Redesigning an antibody Fv against a RelE/ParE family toxin

The target is a bacterial type II toxin-antitoxin system RelE/ParE family toxin: MSYQIIFDKTIRHQIRCLPAHIKTIAKQQIALLSDNPRPQKSKELTGHPNYYRMWLGANHRLVWHIFDDEKAIEIEYVGPK

The starting antibody Fv, numbered sequentially along each chain, is: VH: QVQLQESGPGLVKPSETLSLTCTVSGFSVNSHFWHWVRQAPGKGLEWLGVIFLFGRTYYNTPFTSRLTISVDTSKNQFSLKLSSVTAADTAVYYCARARYRALDHWGQGTLVTVSS VL: EIVLTQSPDFQSVTPKEKVTITCRASQSVYSSLHWYQQKPDQSPKLLIKHASTLESGIPSRFSGSGSGTDFTLTINSLEAEDAATYYCQQSDDKPFTFGQGTKLEIK

Co-folded model of the target and the binder:
Amino acid sequence: MSYQIIFDKTIRHQIRCLPAHIKTIAKQQIALLSDNPRPQKSKELTGHPNYYRMWLGANHRLVWHIFDDEKAIEIEYVGPK
Amino acid sequence: QVQLQESGPGLVKPSETLSLTCTVSGFSVNSHFWHWVRQAPGKGLEWLGVIFLFGRTYYNTPFTSRLTISVDTSKNQFSLKLSSVTAADTAVYYCARARYRALDHWGQGTLVTVSS
Amino acid sequence: EIVLTQSPDFQSVTPKEKVTITCRASQSVYSSLHWYQQKPDQSPKLLIKHASTLESGIPSRFSGSGSGTDFTLTINSLEAEDAATYYCQQSDDKPFTFGQGTKLEIK
């Protein structure tokens, strides 16, 4: 069952400002979260239940918050480490 | 069960600092995003600001120079300070929890009156 | 900042009738639009989140629709306890903003 991906103007701006290679990766990984909210390369943030992150290349990361009961994912950060 | 409770002085003198605390029960203050909203008597709702992960904040434009929102994890509380108040700051103040950007839990509200 | 304009400001309605309240955003908020009910001397209560999702515990006579700039809250068969002020709120851009409110009274 697919999760709804939620992000706002801040996140859209952050994605627009990424280097082209990283932007392509970010868009692909965000889309994949809808069907796989916890991919193998993700890691839960210590002290923040249901917040996850993954690397986007060497120097960037994606952070999201999972709401399993609502089948929703909120994108929290896309940018430099 | 999640509960939010505002506390603080109900009367504040002009030019002084309004200070409120929201005590959170049933959830860790670190697990969600916490907002302050106010409502002047007979008026609509006005969003004041939010505190995010790692203590990042965003304040509504009219309040950027006067508003501070902070978290005390040891007491499971978050707070609001609004400096240099005037009669225009008289309102019911609400703390609220956001869940994927919707404000799904609200405190009871506390009236703060700014008067000499 | 995004301005939300509700219509009407006030409406007096007979029980059992259908009520429609609209919210228009000054720019697209996509589906990041929420509806709240506030009764006198009470805190706001979330009714509808993300344009059309009914909050748990809210009666099914409430529904929401719309996307982009035009949104509607519908009460399909008004009950006496639905007398309240209703607010829309957007969460697409900070600062978050509320509509000016729509007061419903029972005739």

Nothing here has been made or tested, so every structure and binding effect is a prediction.

The first design carries heavy S31T+F54M+Y100D. Heavy Ser31 in CDR-H1 grazes target Tyr51 and His65, and heavy Phe54 in CDR-H2 rests on target His48. Heavy Tyr100 in CDR-H3 lies against target Ile6, Phe67, Glu70 and Glu74, hydrogen bonding to Glu70. Predicted binding deteriorates, so the starting design stays. Positions 31 and 54 keep similar contacts, but Asp100 retains only the packing against target Ile6 and brings a negative charge near Glu70, a plausible cost.

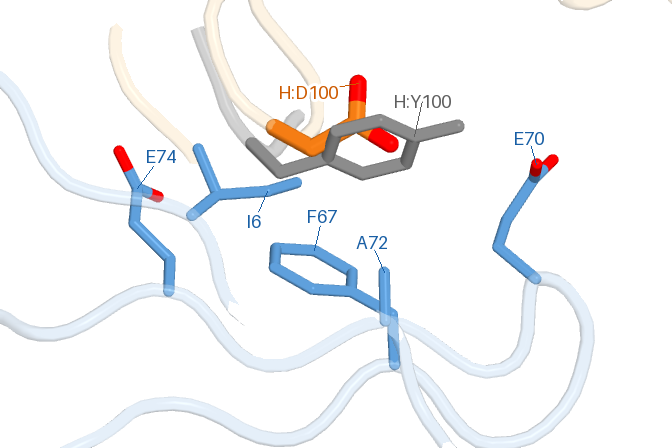
Heavy Y100D near target Ile6, Phe67 and Glu70, with the old side chain gray, the new one orange and target residues blue. Each close-up shows one of several predicted models, with close polar atoms joined by dashes; a bond that most other predictions lack is treated as absent in the text.

Next comes heavy L53N+R99N+Y100L. Besides Tyr100, this replaces Leu53 in CDR-H2, which touches target His48 and Tyr51, and Arg99 in CDR-H3, which lies on target Phe67 and forms salt bridges with Asp69 and Glu70. With these mutations, the modelled complex is about as tight, and they are not kept. Asn53 hydrogen bonds to target Tyr51, Asn99 does so to target Glu70, and Leu100 meets target Ile6, Phe67, Glu70 and Ala72. Gains and losses may cancel.

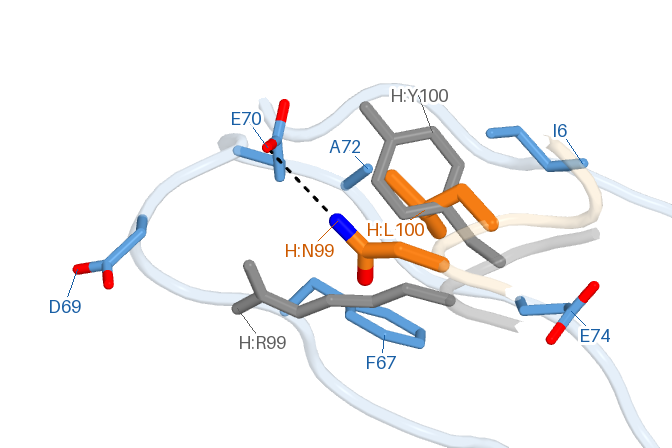
Heavy R99N+Y100L beside target Ile6, Phe67, Asp69 and Glu70.

Heavy Y100T alone removes the ring that spans target Ile6, Phe67, Glu70 and Glu74. As a result, predicted affinity increases, making this the best design so far. Thr100 still touches target Ile6 and Phe67, while neighbouring heavy Arg101 gains hydrogen bonds to target Glu74 and the Ile75 backbone. The smaller side chain may let the loop settle more comfortably.

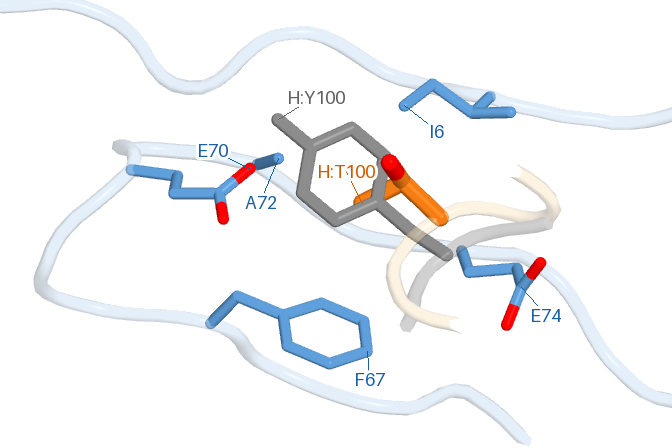
Heavy Y100T among target Ile6, Phe67, Glu70 and Glu74.

Heavy R101N replaces that arginine, which also packs against target Asp8 and Glu74 and forms salt bridges with both. Versus the best design so far, it is predicted to bind worse and is dropped. Asn101 offers only a hydrogen bond to target Glu74, and is probably too short to cover the same surface.

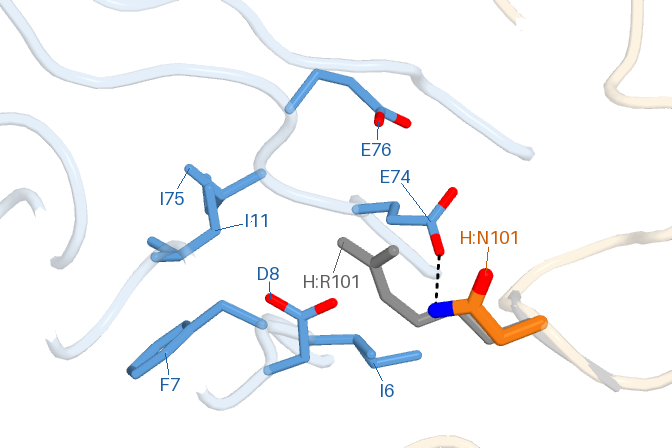
Heavy R101N with target Asp8, Glu74 and Ile75.

Heavy R99M is combined with light S32N+S91I. Arg99 pairs with target Asp69 and Glu70, while light Ser32 in CDR-L1 and Ser91 in CDR-L3 only brush target Phe7 and Asp8, respectively. Computed binding deteriorates, and the set is discarded. Met99 lies against target Phe67 and Glu70 without salt bridges, Asn32 hydrogen bonds to the target Phe7 backbone, and Ile91 adds little. Those bridges were also lost with Asn99 at no net cost, so the contacts leave the cause unclear.

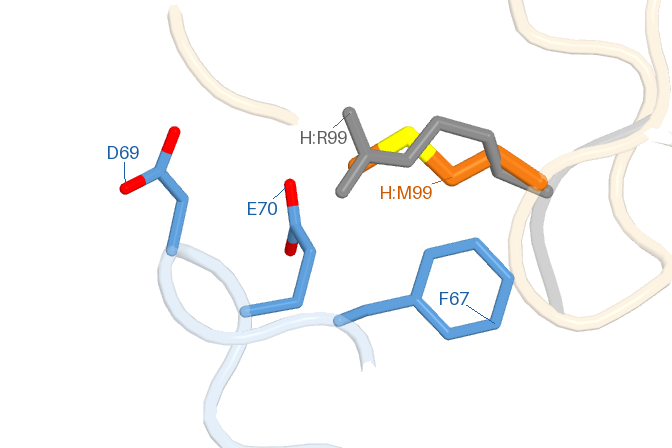
Heavy R99M next to target Phe67, Asp69 and Glu70.

Heavy F33K+A98E+R99H changes Arg99 again, along with Phe33 in CDR-H1, which rests on target Tyr51 and Glu76, and Ala98 in CDR-H3, which has no lasting contact. When these are introduced, the predicted complex is tighter, and all three are carried forward. Lys33 forms salt bridges with target Glu74 and Glu76. His99 touches target Phe67 and Glu70 and hydrogen bonds to Asp69, while Glu98 sits near the like charge of target Glu74. Lysine plausibly suits this acidic strand, though its effect is not isolated.

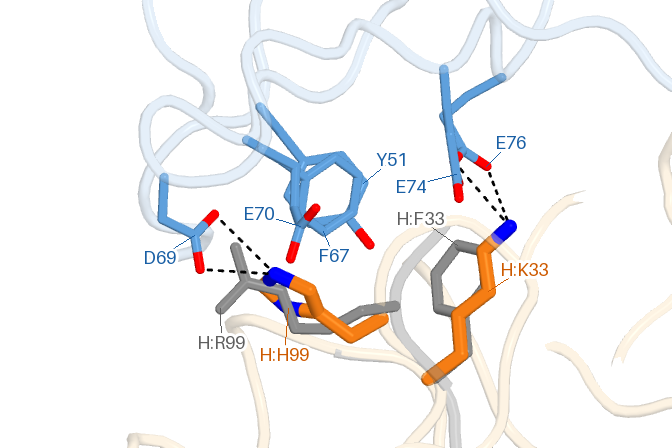
Heavy F33K+R99H with target Phe67, Asp69, Glu74 and Glu76.

The next design joins heavy H99G+R101M to light Y30G. His99 contacts target Phe67, Asp69 and Glu70, Arg101 engages target Ile6, Asp8 and Glu74, and light Tyr30 in CDR-L1 leans on target Arg12. Versus the best design so far, it is expected to bind about equally well and is not adopted. Both glycines lose nearly all contact, while Met101 spreads over target Ile6, Phe7, Asp8 and Glu74. This suggests that reach matters more than charge at position 101.

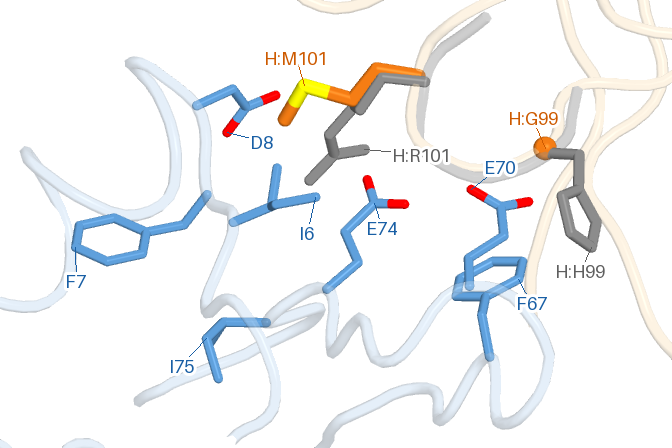
Heavy H99G+R101M near target Ile6, Asp8, Phe67 and Glu74.

Heavy S31R+F54V comes with light Y30R. Ser31 now touches target Pro49 and makes a backbone hydrogen bond to His65, while heavy Phe54 and light Tyr30 rest on target His48 and Arg12, respectively. Predicted binding deteriorates, and the mutations are dropped. Arg31 keeps the packing without the hydrogen bond, Val54 scarcely reaches target His48, and light Arg30 puts a positive charge beside target Arg12. Both lost contact and repulsion could contribute.

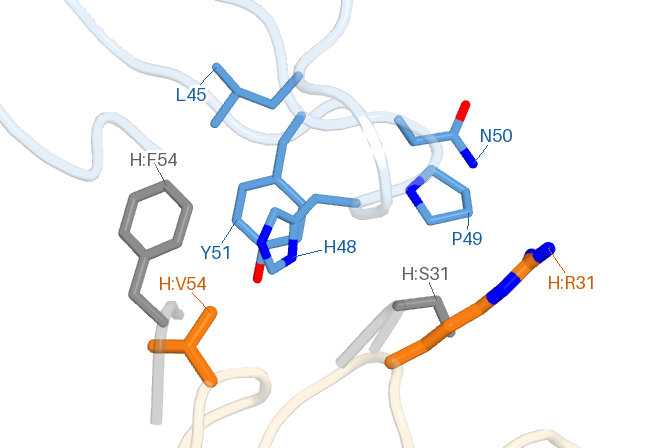
Heavy S31R+F54V beside target His48, Pro49 and Tyr51.

Heavy N30S+L53K+R101N alters all three heavy loops. Asn30 hydrogen bonds with target Gly47 and His48, Leu53 nestles against target Leu45, His48 and Tyr51, and Arg101 bridges target Asp8 and Glu74. With these mutations, the modelled complex is far weaker, and none is kept. Ser30 disengages, Lys53 hydrogen bonds to target His48 but loses Leu45, and Asn101 touches only target Ile6. Losses at several sites probably add up.

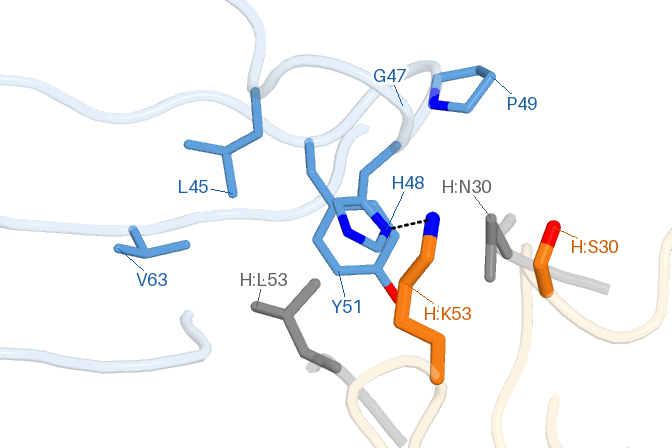
Heavy N30S+L53K with target Leu45, Gly47, His48 and Tyr51.

Heavy L53N, now on its own, puts an amide in place of the leucine against target Leu45, His48 and Tyr51. As a result, computed affinity decreases, so leucine stays. Asn53 packs against and hydrogen bonds to target Tyr51 alone, and heavy Asn30 and Ser31 lose contacts nearby. The new polar bond apparently cannot repay the lost nonpolar packing, a cost that other mutations may have masked in the second design.

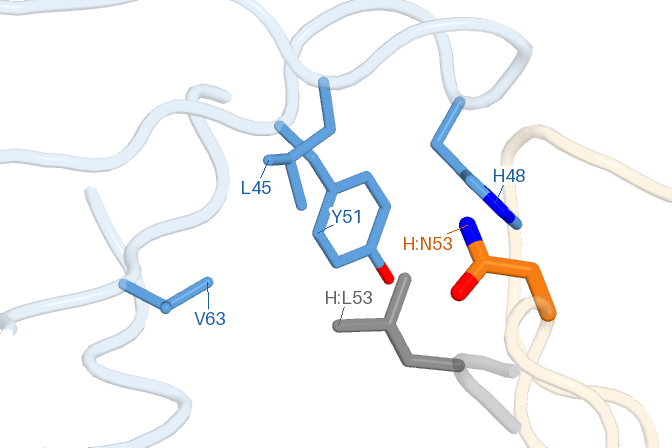
Heavy L53N among target Leu45, His48, Tyr51 and Val63.

In heavy N30G+F54Y+R101M, the outgoing Asn30 bonds with target Gly47 and His48, Phe54 rests on target His48, and Arg101 pairs with target Asp8 and Glu74. Predicted binding improves, and this becomes the best design so far. Gly30 keeps the backbone hydrogen bond to target His48, and Tyr54 keeps the ring contact. Met101 lies on target Ile6 and Asp8, and light Lys94 gains a salt bridge to that aspartate. The lysine may take over part of the arginine's role, but no single mutation can be credited.

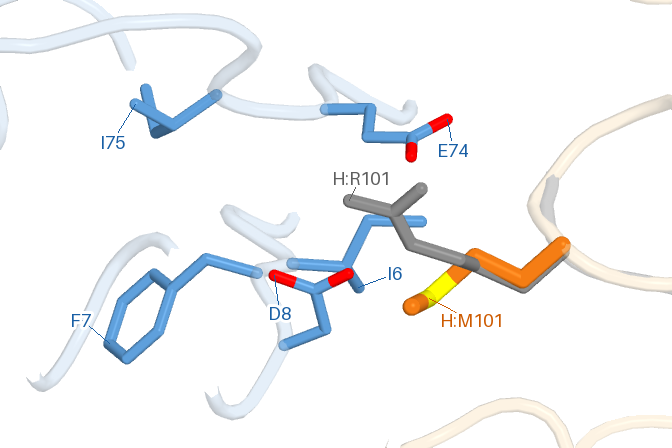
Heavy R101M next to target Ile6, Asp8 and Glu74.

Heavy Y54F+R56M+E98R follows. Tyr54 touches target His48, while Arg56 in CDR-H2 and Glu98 sit near like charges, target Arg61 and Glu74 respectively. When these mutations are introduced, the predicted complex is weaker, and they are set aside. Phe54 only skims target Leu45 and His48, Met56 makes no lasting contact, and Arg98 hardly reaches target Glu74. Relieving apparent repulsion brings no new salt bridge here, and looser packing at position 54 may contribute to the loss.

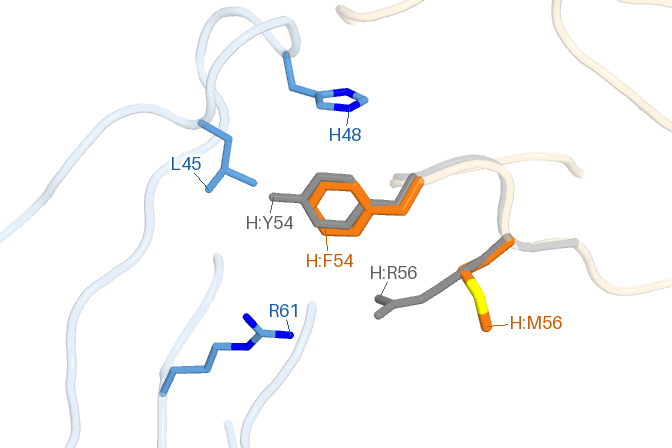
Heavy Y54F+R56M near target Leu45, His48 and Arg61.

Heavy L53W+R56L is paired with light Y30D. Leu53 sits on target Leu45, His48 and Tyr51, Arg56 is near target Arg61, and light Tyr30 touches target Arg12. As a result of these changes, expected affinity decreases, and they are dropped. Trp53 adds a hydrogen bond to target Tyr51, Leu56 stays clear of the target, and light Asp30 forms a salt bridge with target Arg12. However, heavy Ser31 and Tyr54 lose their contacts, perhaps displaced by the bulky tryptophan.

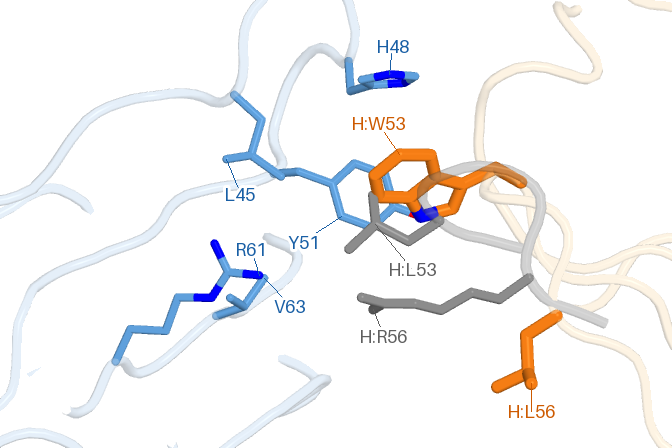
Heavy L53W+R56L with target Leu45, His48, Tyr51 and Arg61.

Heavy H99K replaces the histidine that touches target Phe67 and Glu70 and hydrogen bonds to Asp69. Versus the best design so far, it is predicted to bind about equally well, so histidine stays. Lys99 keeps the packing and forms salt bridges with both target acids. Such bridges may earn little more than it costs to pull the charges away from water.

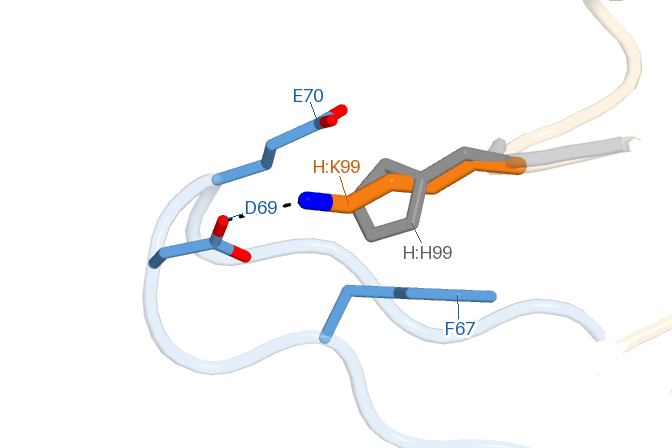
Heavy H99K beside target Phe67, Asp69 and Glu70.

Light D92P changes a CDR-L3 aspartate that shares a backbone-to-backbone hydrogen bond with target Lys9 and a salt bridge with Arg12. Modelled binding deteriorates sharply, and the mutation is rejected. Pro92 merely touches target Asp8, and heavy Tyr54, His99 and Met101 also lose contacts. Proline has neither a charge nor a backbone amide hydrogen, and its rigid ring may reshape the loop.

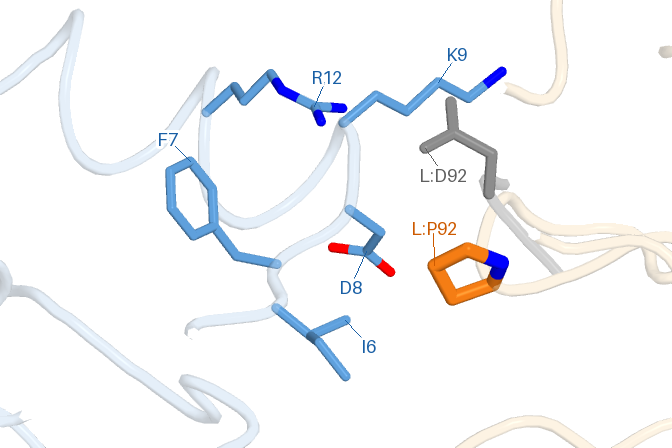
Light D92P with target Asp8, Lys9 and Arg12.

Heavy G30N+K33F+Y54F restores three starting residues. Gly30 and Tyr54 contact target His48, and Lys33 pairs with target Glu74 and Glu76. With these reversions, the computed complex is far weaker, and they are not kept. Asn30 regains its bond to target Gly47, and Phe54 still meets target His48. Phe33 rests on target Tyr51 and Glu76 without salt bridges. Losing the lysine while heavy Glu98 remains near the acidic strand is a likely cause, though not an isolated one.

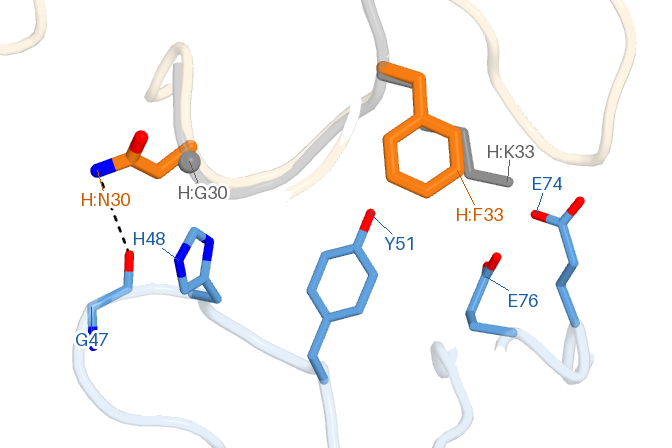
Heavy G30N+K33F near target Gly47, His48, Glu74 and Glu76.

Heavy G30N+Y54I+T100R changes the same two partners of target His48, plus Thr100, which now touches target Phe67 and Glu70. As a result, predicted affinity decreases steeply, and the design is discarded. Asn30 keeps the backbone bond, Ile54 only grazes target His48, and Arg100 gains a salt bridge to target Glu70. Meanwhile heavy Ser31, His99 and Met101 lose contacts. The long arginine may unsettle its loop, compounding the loss of the ring at position 54.

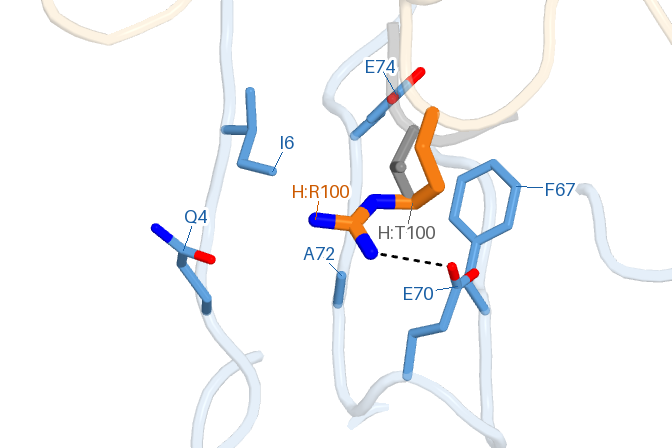
Heavy T100R among target Phe67, Glu70 and Ala72.

Heavy L53W is combined with light S91V+D93Q. Leu53 covers target Leu45, His48 and Tyr51, light Ser91 brushes target Asp8, and light Asp93 in CDR-L3 forms a salt bridge with target Lys9. Versus the best design so far, this is expected to bind worse and is dropped. Val91 adds little, and Gln93 touches target Lys9 without pairing charges. Trp53 again bonds to target Tyr51 while heavy Ser31 and Tyr54 lose contacts, so crowding and the missing bridge are both plausible causes.

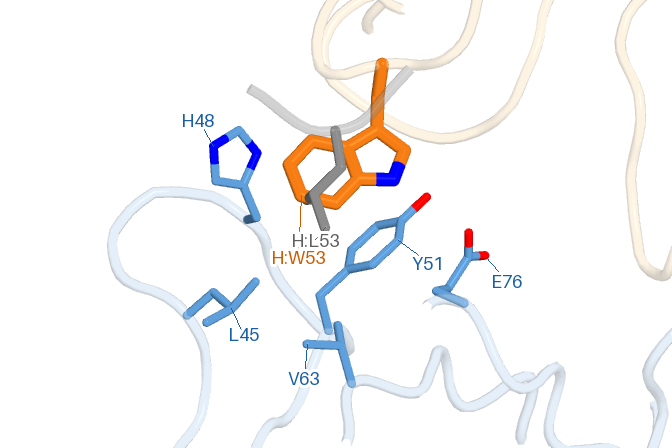
Heavy L53W next to target Leu45, His48 and Tyr51.

The best design overall carries heavy N30G+F33K+F54Y+A98E+R99H+Y100T+R101M with an unchanged light chain. It is predicted to bind far better than the start, with a confidently modelled interface: VH: QVQLQESGPGLVKPSETLSLTCTVSGFSVGSHKWHWVRQAPGKGLEWLGVIFLYGRTYYNTPFTSRLTISVDTSKNQFSLKLSSVTAADTAVYYCAREHTMALDHWGQGTLVTVSS VL: EIVLTQSPDFQSVTPKEKVTITCRASQSVYSSLHWYQQKPDQSPKLLIKHASTLESGIPSRFSGSGSGTDFTLTINSLEAEDAATYYCQQSDDKPFTFGQGTKLEIK

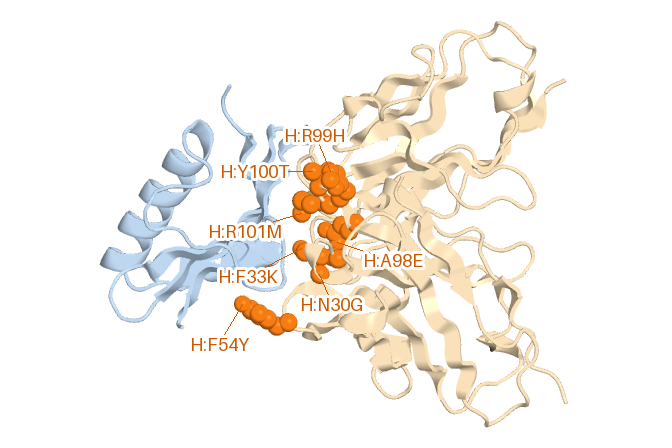
The final complex, with the target pale blue, the binder pale orange and side chains that differ from the start as orange spheres.

The predictions favor matching charges at selected sites: lysine at heavy 33 facing target Glu74 and Glu76, aspartates at light 92 and 93 facing target Arg12 and Lys9, and light Lys94 near target Asp8. Light 92 should also keep its backbone hydrogen bond. Around target Leu45, His48 and Tyr51, they favor a medium nonpolar side chain at heavy 53 and an aromatic ring at heavy 54, with heavy Gly30 and Ser31 supplying backbone hydrogen bonds nearby.

In CDR-H3, they favor a compact threonine at heavy 100 against target Phe67 and a long side chain, charged or not, at heavy 101 over target Ile6 and Asp8. Heavy 99 accepts histidine or lysine.

Single mutations argue against proline at light 92 and asparagine at heavy 53 or 101. Combined mutations argue, less firmly, against tryptophan or lysine at heavy 53, nonaromatic residues at heavy 54 and either charge at heavy 100. On this target, an added salt bridge or hydrogen bond often fails to raise predicted affinity when neighbouring contacts are lost along the way.